# Designing a minibinder against Cystatin-B

The target, Cystatin-B: MATLCGGTSPSKDADEKIQKICDSVKHHAEAKSGKNFEIFKAVSYTSQVVAGTNYFVKVHTGGDEHIHLRIHVKLGGEIELAAIQHPKSAQDPIAYF

The starting binder: SLFEEVLNAMMEFLRRGFRSLGRGESPDVREAMRFLKSLRSKSAREKYIKVKYFFEFLEDLREQLRDEGRLKPSVRRQFRRVERVYERYIRANQ

Predicted starting complex, target first:
């Protein structure tokens, strides 16, 4: 449970930093979903600062299909894919999960 | 040493910064404190790398506080204090 009361940040457009974080867990996301993603474009995210940072990222995977990732960036820089929700649509809001 | 200076500054920030935000004794503060203390036994290279990652975490925290309207002048000064020591440490170890 996060100790920073107030939950997650407002949703923001993804940037190069978030795309790099997503790329580092792409193979993990493919393994968990059973798919190979030709497109893996981060669209938007929210974040939650804990010991490290949780990112909740909407990722476009081609056509109308999206996935939502929970990625934990640890204090030491290690990046862990903590959870995935799929399939998702462009209209599904990115949120805490 | 500059390493001990930056380490002490970060630990002081955790104690004072989170306390003023009502989070001084949270599991997150304890975990972050444990992480920082663990760096003392690491190689100089690993200290450098891990200090950089910890400062990135502080940047994320600063941004979140700003987004929440909670980045008061006193908290901003605490971030700048850590940042000044951090910059000296990084420069000396590049």

Every binding outcome and structure here came from prediction, not measurement.

## Round 1: Asn8Arg

Predicted binding by the Asn8Arg variant resembled that of the parent, the best design so far, which stayed in place. Neither side chain, on the binder's first helix, made steady contact with the target. A salt bridge from binder Glu63 to target Lys12 disappeared at no apparent cost.

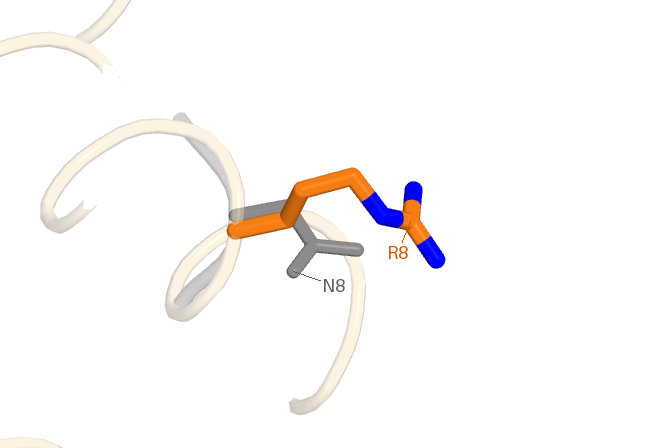
Asn8Arg, with the old side chain gray and the new one orange; target residues, blue in other close-ups, are too distant to appear. Dashes in these pictures mark polar contacts in a single prediction; the text goes by what most predictions agree on, which may be fewer bonds.

## Round 2: Arg23Val and Tyr53His

Incorporating Arg23Val and Tyr53His left predicted affinity about the same, and neither was kept. In a binder loop, valine gave up arginine's hydrogen bonds to the backbone of target Thr3 and Leu4, along with its packing against Leu4. On helix 3, histidine lay against target Gly76 and Gly77 as tyrosine had, suggesting that another flat ring could serve there.

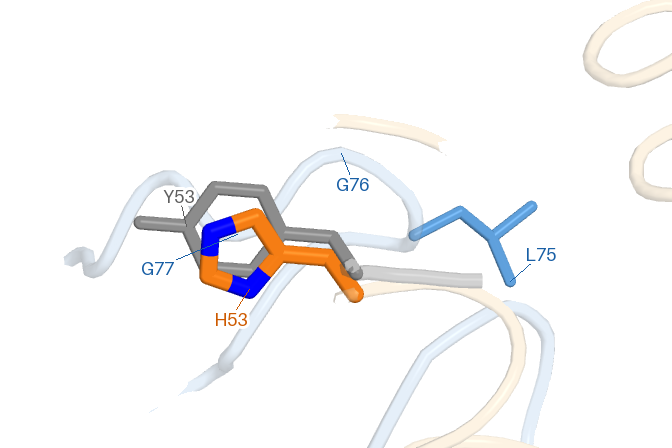
Tyr53His beside target Leu75, Gly76 and Gly77.

## Round 3: Asp60Thr

With Asp60Thr, modelled binding improved, and the variant became the parent. The aspartate on helix 3 had formed a salt bridge with target Lys17 and hydrogen bonds with target Thr53 and Tyr55. Threonine only grazed those residues and target Val49, while binder Lys50 gained a salt bridge to target Glu78. Perhaps stripping water from the charged aspartate had cost more than its bonds repaid.

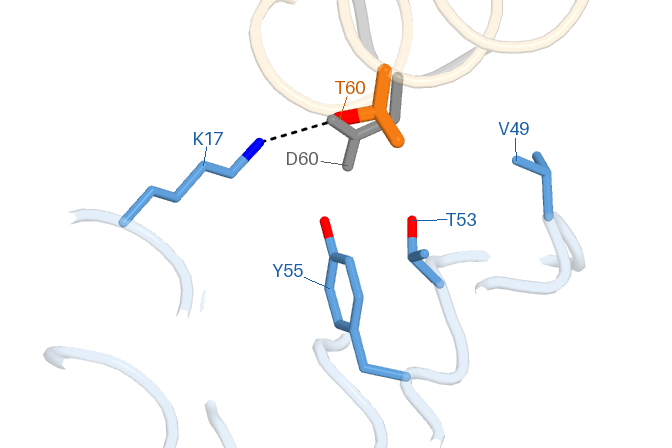
Asp60Thr among target Lys17, Val49, Thr53 and Tyr55.

## Round 4: Phe57Val

Under Phe57Val, predicted binding was far worse, and the mutation was dropped. The phenylalanine on helix 3 had touched target Val49, Gly52 and Leu75, linking two stretches of the target chain. The variant could not be placed reliably on the target, possibly because valine was too short to span them.

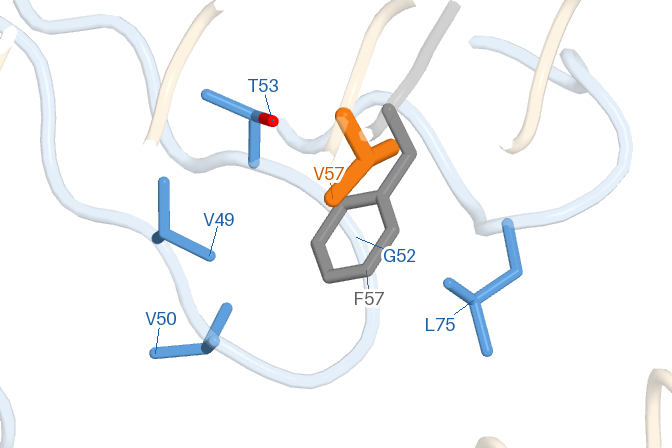
Phe57Val with target Val49, Gly52, Leu75 and their neighbors.

## Round 5: Leu61Arg

Computed binding by the Leu61Arg variant trailed that of the parent, so leucine stayed. From helix 3 it had rested against target Val49, whereas arginine found no lasting partner. Binder Phe18 picked up contact with that valine, and binder Glu63 lost its salt bridge to target Lys12. A charged side chain probably suited this greasy spot poorly.

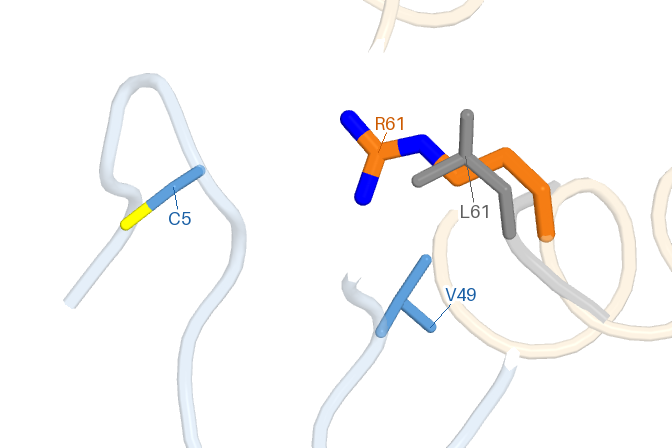
Leu61Arg near target Cys5 and Val49.

## Round 6: Phe35Val and Tyr53Ala

Introducing Phe35Val and Tyr53Ala reduced expected affinity, and both were discarded. Position 35, on helix 2, held on to target Leu75 but lost Gly76, while position 53 kept target Gly76 but lost Gly77. The smaller side chains seemed to cover this patch less well, though their effects could not be separated.

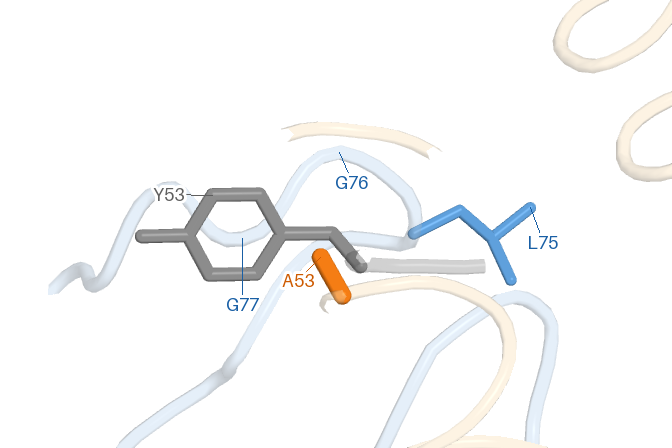
Tyr53Ala facing target Leu75, Gly76 and Gly77.

## Round 7: Phe57Tyr

Next came Phe57Tyr, which improved predicted binding and was carried forward. Tyrosine preserved the ring's contacts with target Val49, Gly52 and Leu75, and added both packing against target Val50 and a hydrogen bond to its backbone. The hydroxyl likely supplied a polar anchor without disturbing the aromatic fit.

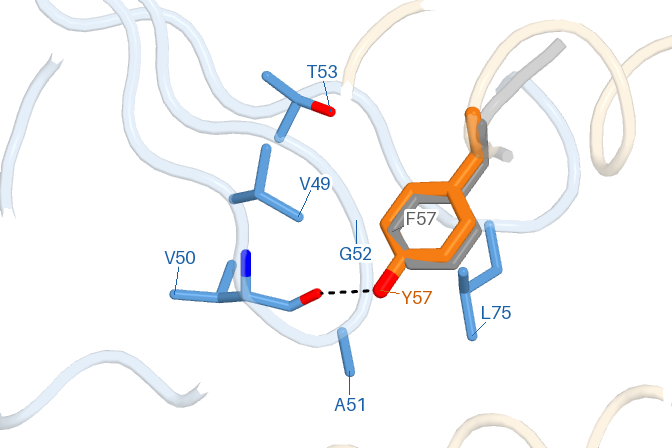
Phe57Tyr alongside target Val49 through Thr53 and Leu75.

## Round 8: Arg23Gln and Phe54Arg

Under Arg23Gln and Phe54Arg, modelled binding was much worse, and the parent stood. Glutamine let go of target Thr3 and Leu4, and the new arginine on helix 3 lost phenylalanine's contact with target Leu75. Binder Lys50 also left target Gly76, and binder Tyr57 stopped packing against target Val50, although new contacts formed elsewhere with target Val49 and Leu75. Since replacing Arg23 had been tolerated in round 2, Phe54Arg was the likelier cause, but it was never tested alone.

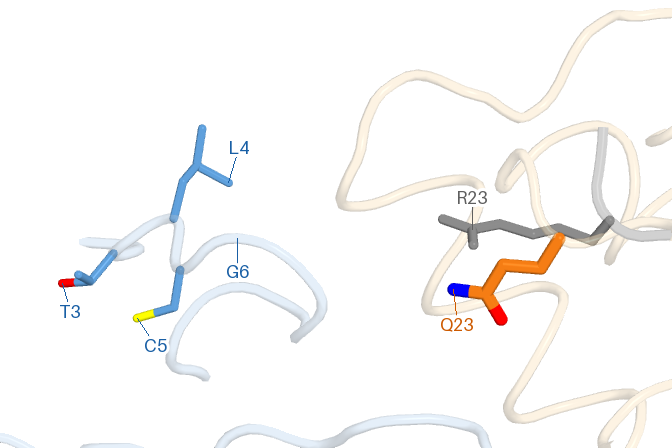
Arg23Gln beside target Thr3, Leu4, Cys5 and Gly6.

## Round 9: Tyr57Arg

Predicted binding by the Tyr57Arg variant fell far behind that of the parent, which kept its tyrosine. No dependable bound arrangement emerged. Arginine had ample length, but presumably could not mimic the ring's fit against target Val49, Val50, Gly52 and Leu75.

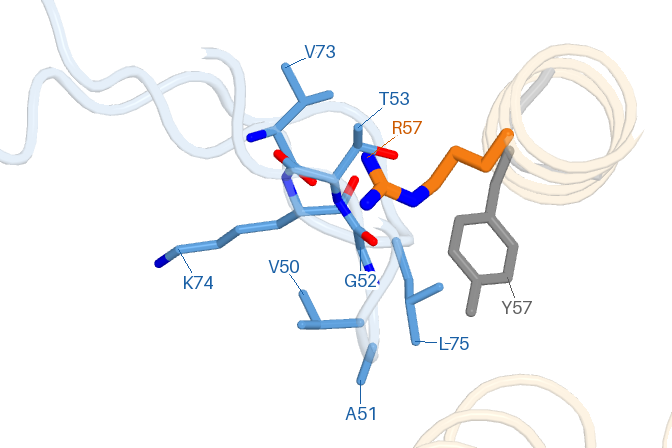
Tyr57Arg overlaid on the parent's pose, near target Val50, Gly52 and Leu75.

## Round 10: Tyr57Lys

Incorporating Tyr57Lys sharply reduced computed affinity, and it too was set aside. Again the binder's placement was too uncertain to read contacts from. Together with valine and arginine, lysine suggested that the hydrophobic site between target Val49 and Leu75 called for an uncharged aromatic ring.

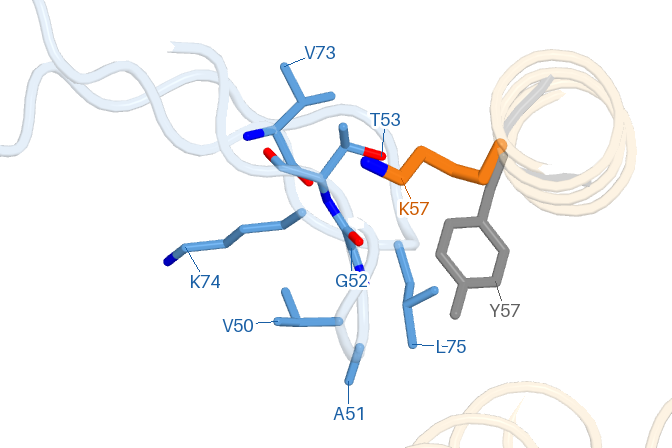
Tyr57Lys overlaid on the parent's pose, near target Val50, Gly52 and Leu75.

## Round 11: Val6Leu and Glu83Lys

For Val6Leu with Glu83Lys, the prediction was better binding, and both joined the parent. Neither position, on helices 1 and 4 respectively, touched the target steadily before or after. Elsewhere, binder Arg23 traded its hydrogen bond to target Thr3 and packing against Leu4 for a hydrogen bond to the backbone of target Val49. Binder Phe18 met that same valine, binder Ala32 met target Leu75, and binder Arg70 lost a hydrogen bond to target Cys5. The contacts did not reveal how the mutations caused this, or which one mattered.

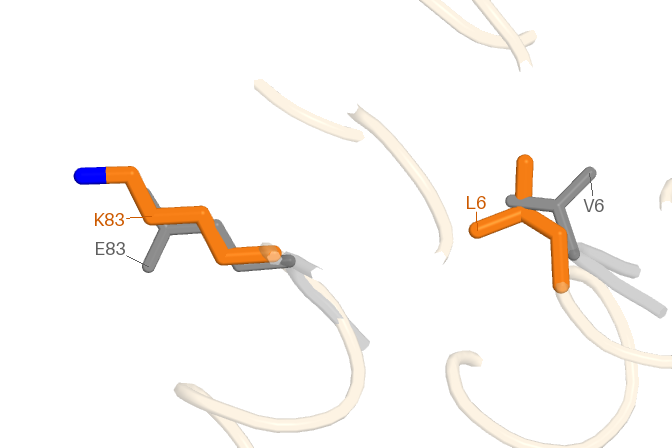
Val6Leu and Glu83Lys, with no target residue near enough to show.

## Round 12: Lys50Leu and Gln64Ile

Under Lys50Leu and Gln64Ile, predicted binding was essentially unaffected, and neither helix 3 mutation was adopted. Leucine touched target Gly76 as lysine had. Isoleucine lost glutamine's hydrogen bond to the backbone of target Val49 but nestled against target Gly7, Gln48 and Val49. Gains elsewhere around target Gly6 and Gly7 may have offset lost packing at target Ala51 and Val49.

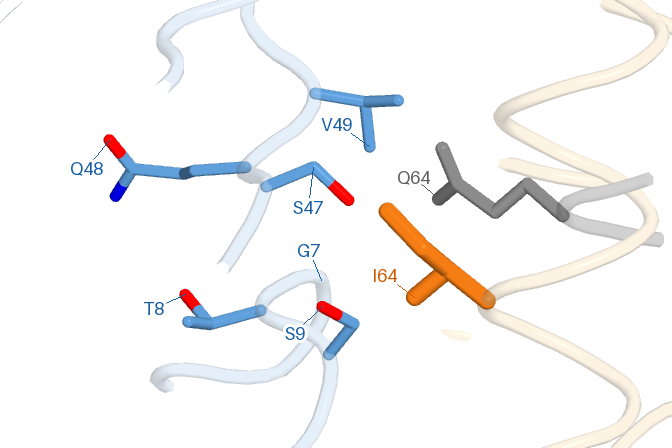
Gln64Ile with target Gly7 through Ser9 and Ser47 through Val49.

## Round 13: Phe35Met and Asp67Ile

Modelled binding by the variant carrying Phe35Met and Asp67Ile trailed that of the parent, so both were dropped. Methionine reached target Leu75 but not Gly76. On helix 3, isoleucine exchanged aspartate's salt bridge to target Lys12 for contact with target Pro10. Either loss might have outweighed the relief of binder Arg66 no longer sitting near the positive charge of target Lys12.

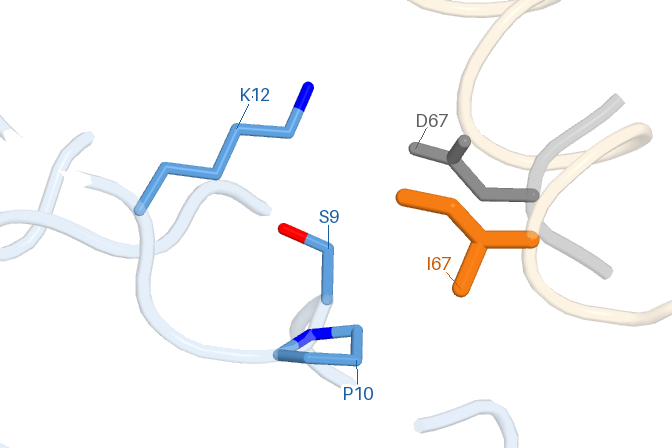
Asp67Ile near target Ser9, Pro10 and Lys12.

## Round 14: Phe18Glu

Introducing Phe18Glu lowered expected affinity, and phenylalanine was retained. Its ring had reached from helix 1 to target Val49, while glutamate made no stable contact. The binder shifted, and its Arg23 and Thr60 also lost their hold on that valine, hinting that the ring had helped seat the surrounding interface.

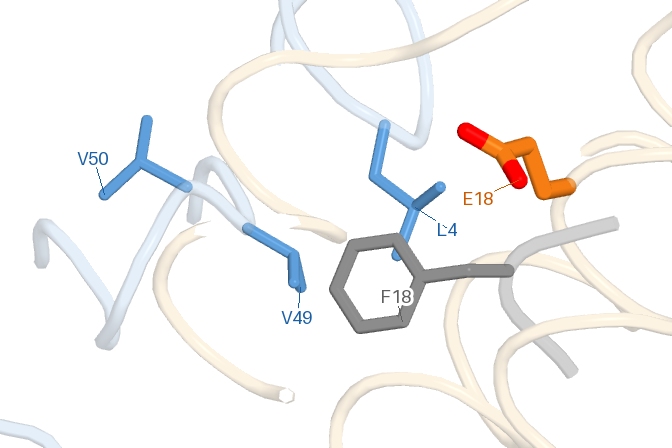
Phe18Glu beside target Leu4, Val49 and Val50.

## Round 15: Thr60Trp

In the case of Thr60Trp, predicted binding worsened, so threonine stayed. Tryptophan gave up threonine's contact with target Val49 to lie against target Tyr45 and Tyr55, hydrogen bonding to the latter. Neither its contacts nor aspartate's had paid off, which suggested a preference for something small and neutral here.

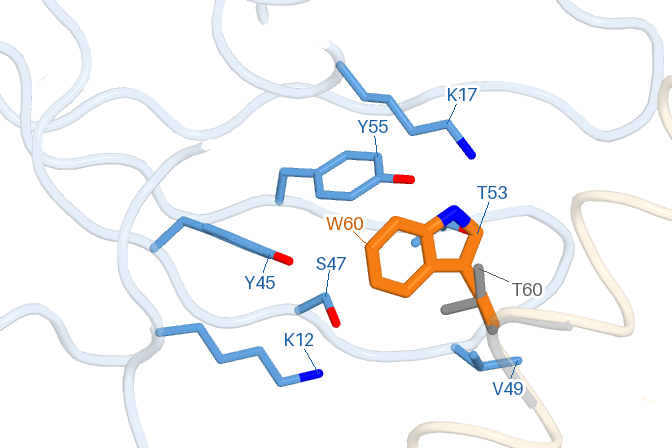
Thr60Trp among target residues including Tyr45, Val49 and Tyr55.

## Round 16: Gln64Leu

Under Gln64Leu, computed binding was about the same, and the parent remained. Leucine touched target Ser9 and Val49 without glutamine's backbone hydrogen bond, and binder Thr60 slipped off target Val49. As with isoleucine, nonpolar packing appeared able to stand in for that bond.

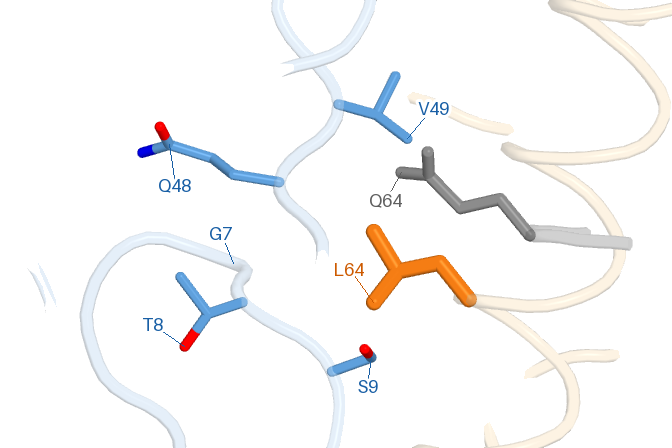
Gln64Leu near target Ser9, Gln48 and Val49.

## Round 17: Phe35Asp and Gln64Arg

Predicted binding with Phe35Asp and Gln64Arg lagged far behind that of the parent, and neither was kept. Aspartate lost target Gly76 and set a charge against target Leu75. Arginine still touched target Val49 but hydrogen bonded to the backbone of target Gly7 instead. Binder Thr60 and Leu61 both left target Val49, and binder Asp28 stopped packing against target Ala51. Charge beside hydrophobic residues was a plausible cause at either position.

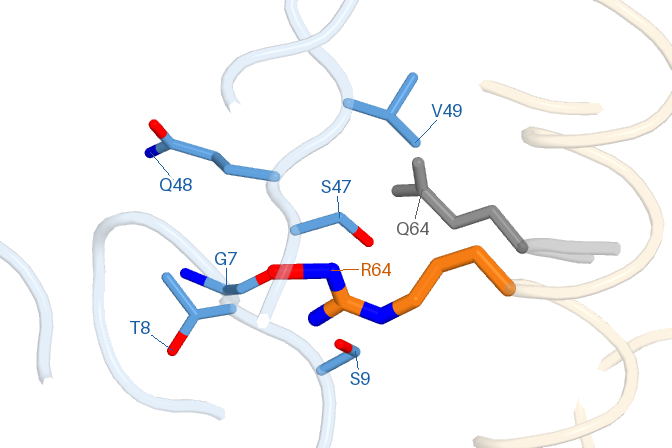
Gln64Arg with target Gly7 through Ser9 and Ser47 through Val49.

## The final design

The best design came from round 11 and carried Val6Leu, Phe57Tyr, Asp60Thr and Glu83Lys. It was predicted to bind far better than the starting binder, through a confidently modelled interface.

Its sequence: SLFEELLNAMMEFLRRGFRSLGRGESPDVREAMRFLKSLRSKSAREKYIKVKYFFEYLETLREQLRDEGRLKPSVRRQFRRVKRVYERYIRANQ

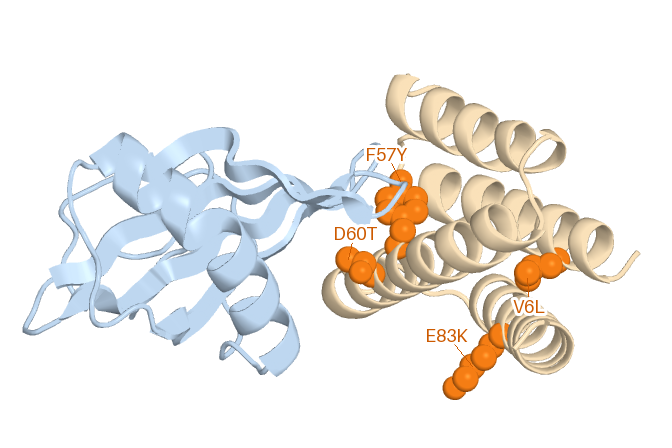
The final complex, with the target pale blue, the binder pale orange and the side chains changed from the start as orange spheres.

## What Cystatin-B wants from a binder

The predictions favored hydrophobic cover over target Val49 and Leu75, bridged by an aromatic ring at binder position 57. Tyrosine did best there, adding a hydrogen bond to the target backbone. Binder Phe18 and Leu61 supported the Val49 side, and small, neutral threonine was the preferred residue at position 60. Around target Leu75 through Gly77, the predictions favored keeping rings at binder positions 35, 53 and 54, though that evidence came only from paired mutations, as did the case for binder Asp67's salt bridge. Position 64 accepted either glutamine or a branched nonpolar side chain.

The changes to avoid, by these predictions, were shrinking the central ring, putting charge against the hydrophobic patches, and placing an acidic or bulky residue at position 60, even when it offered extra contacts.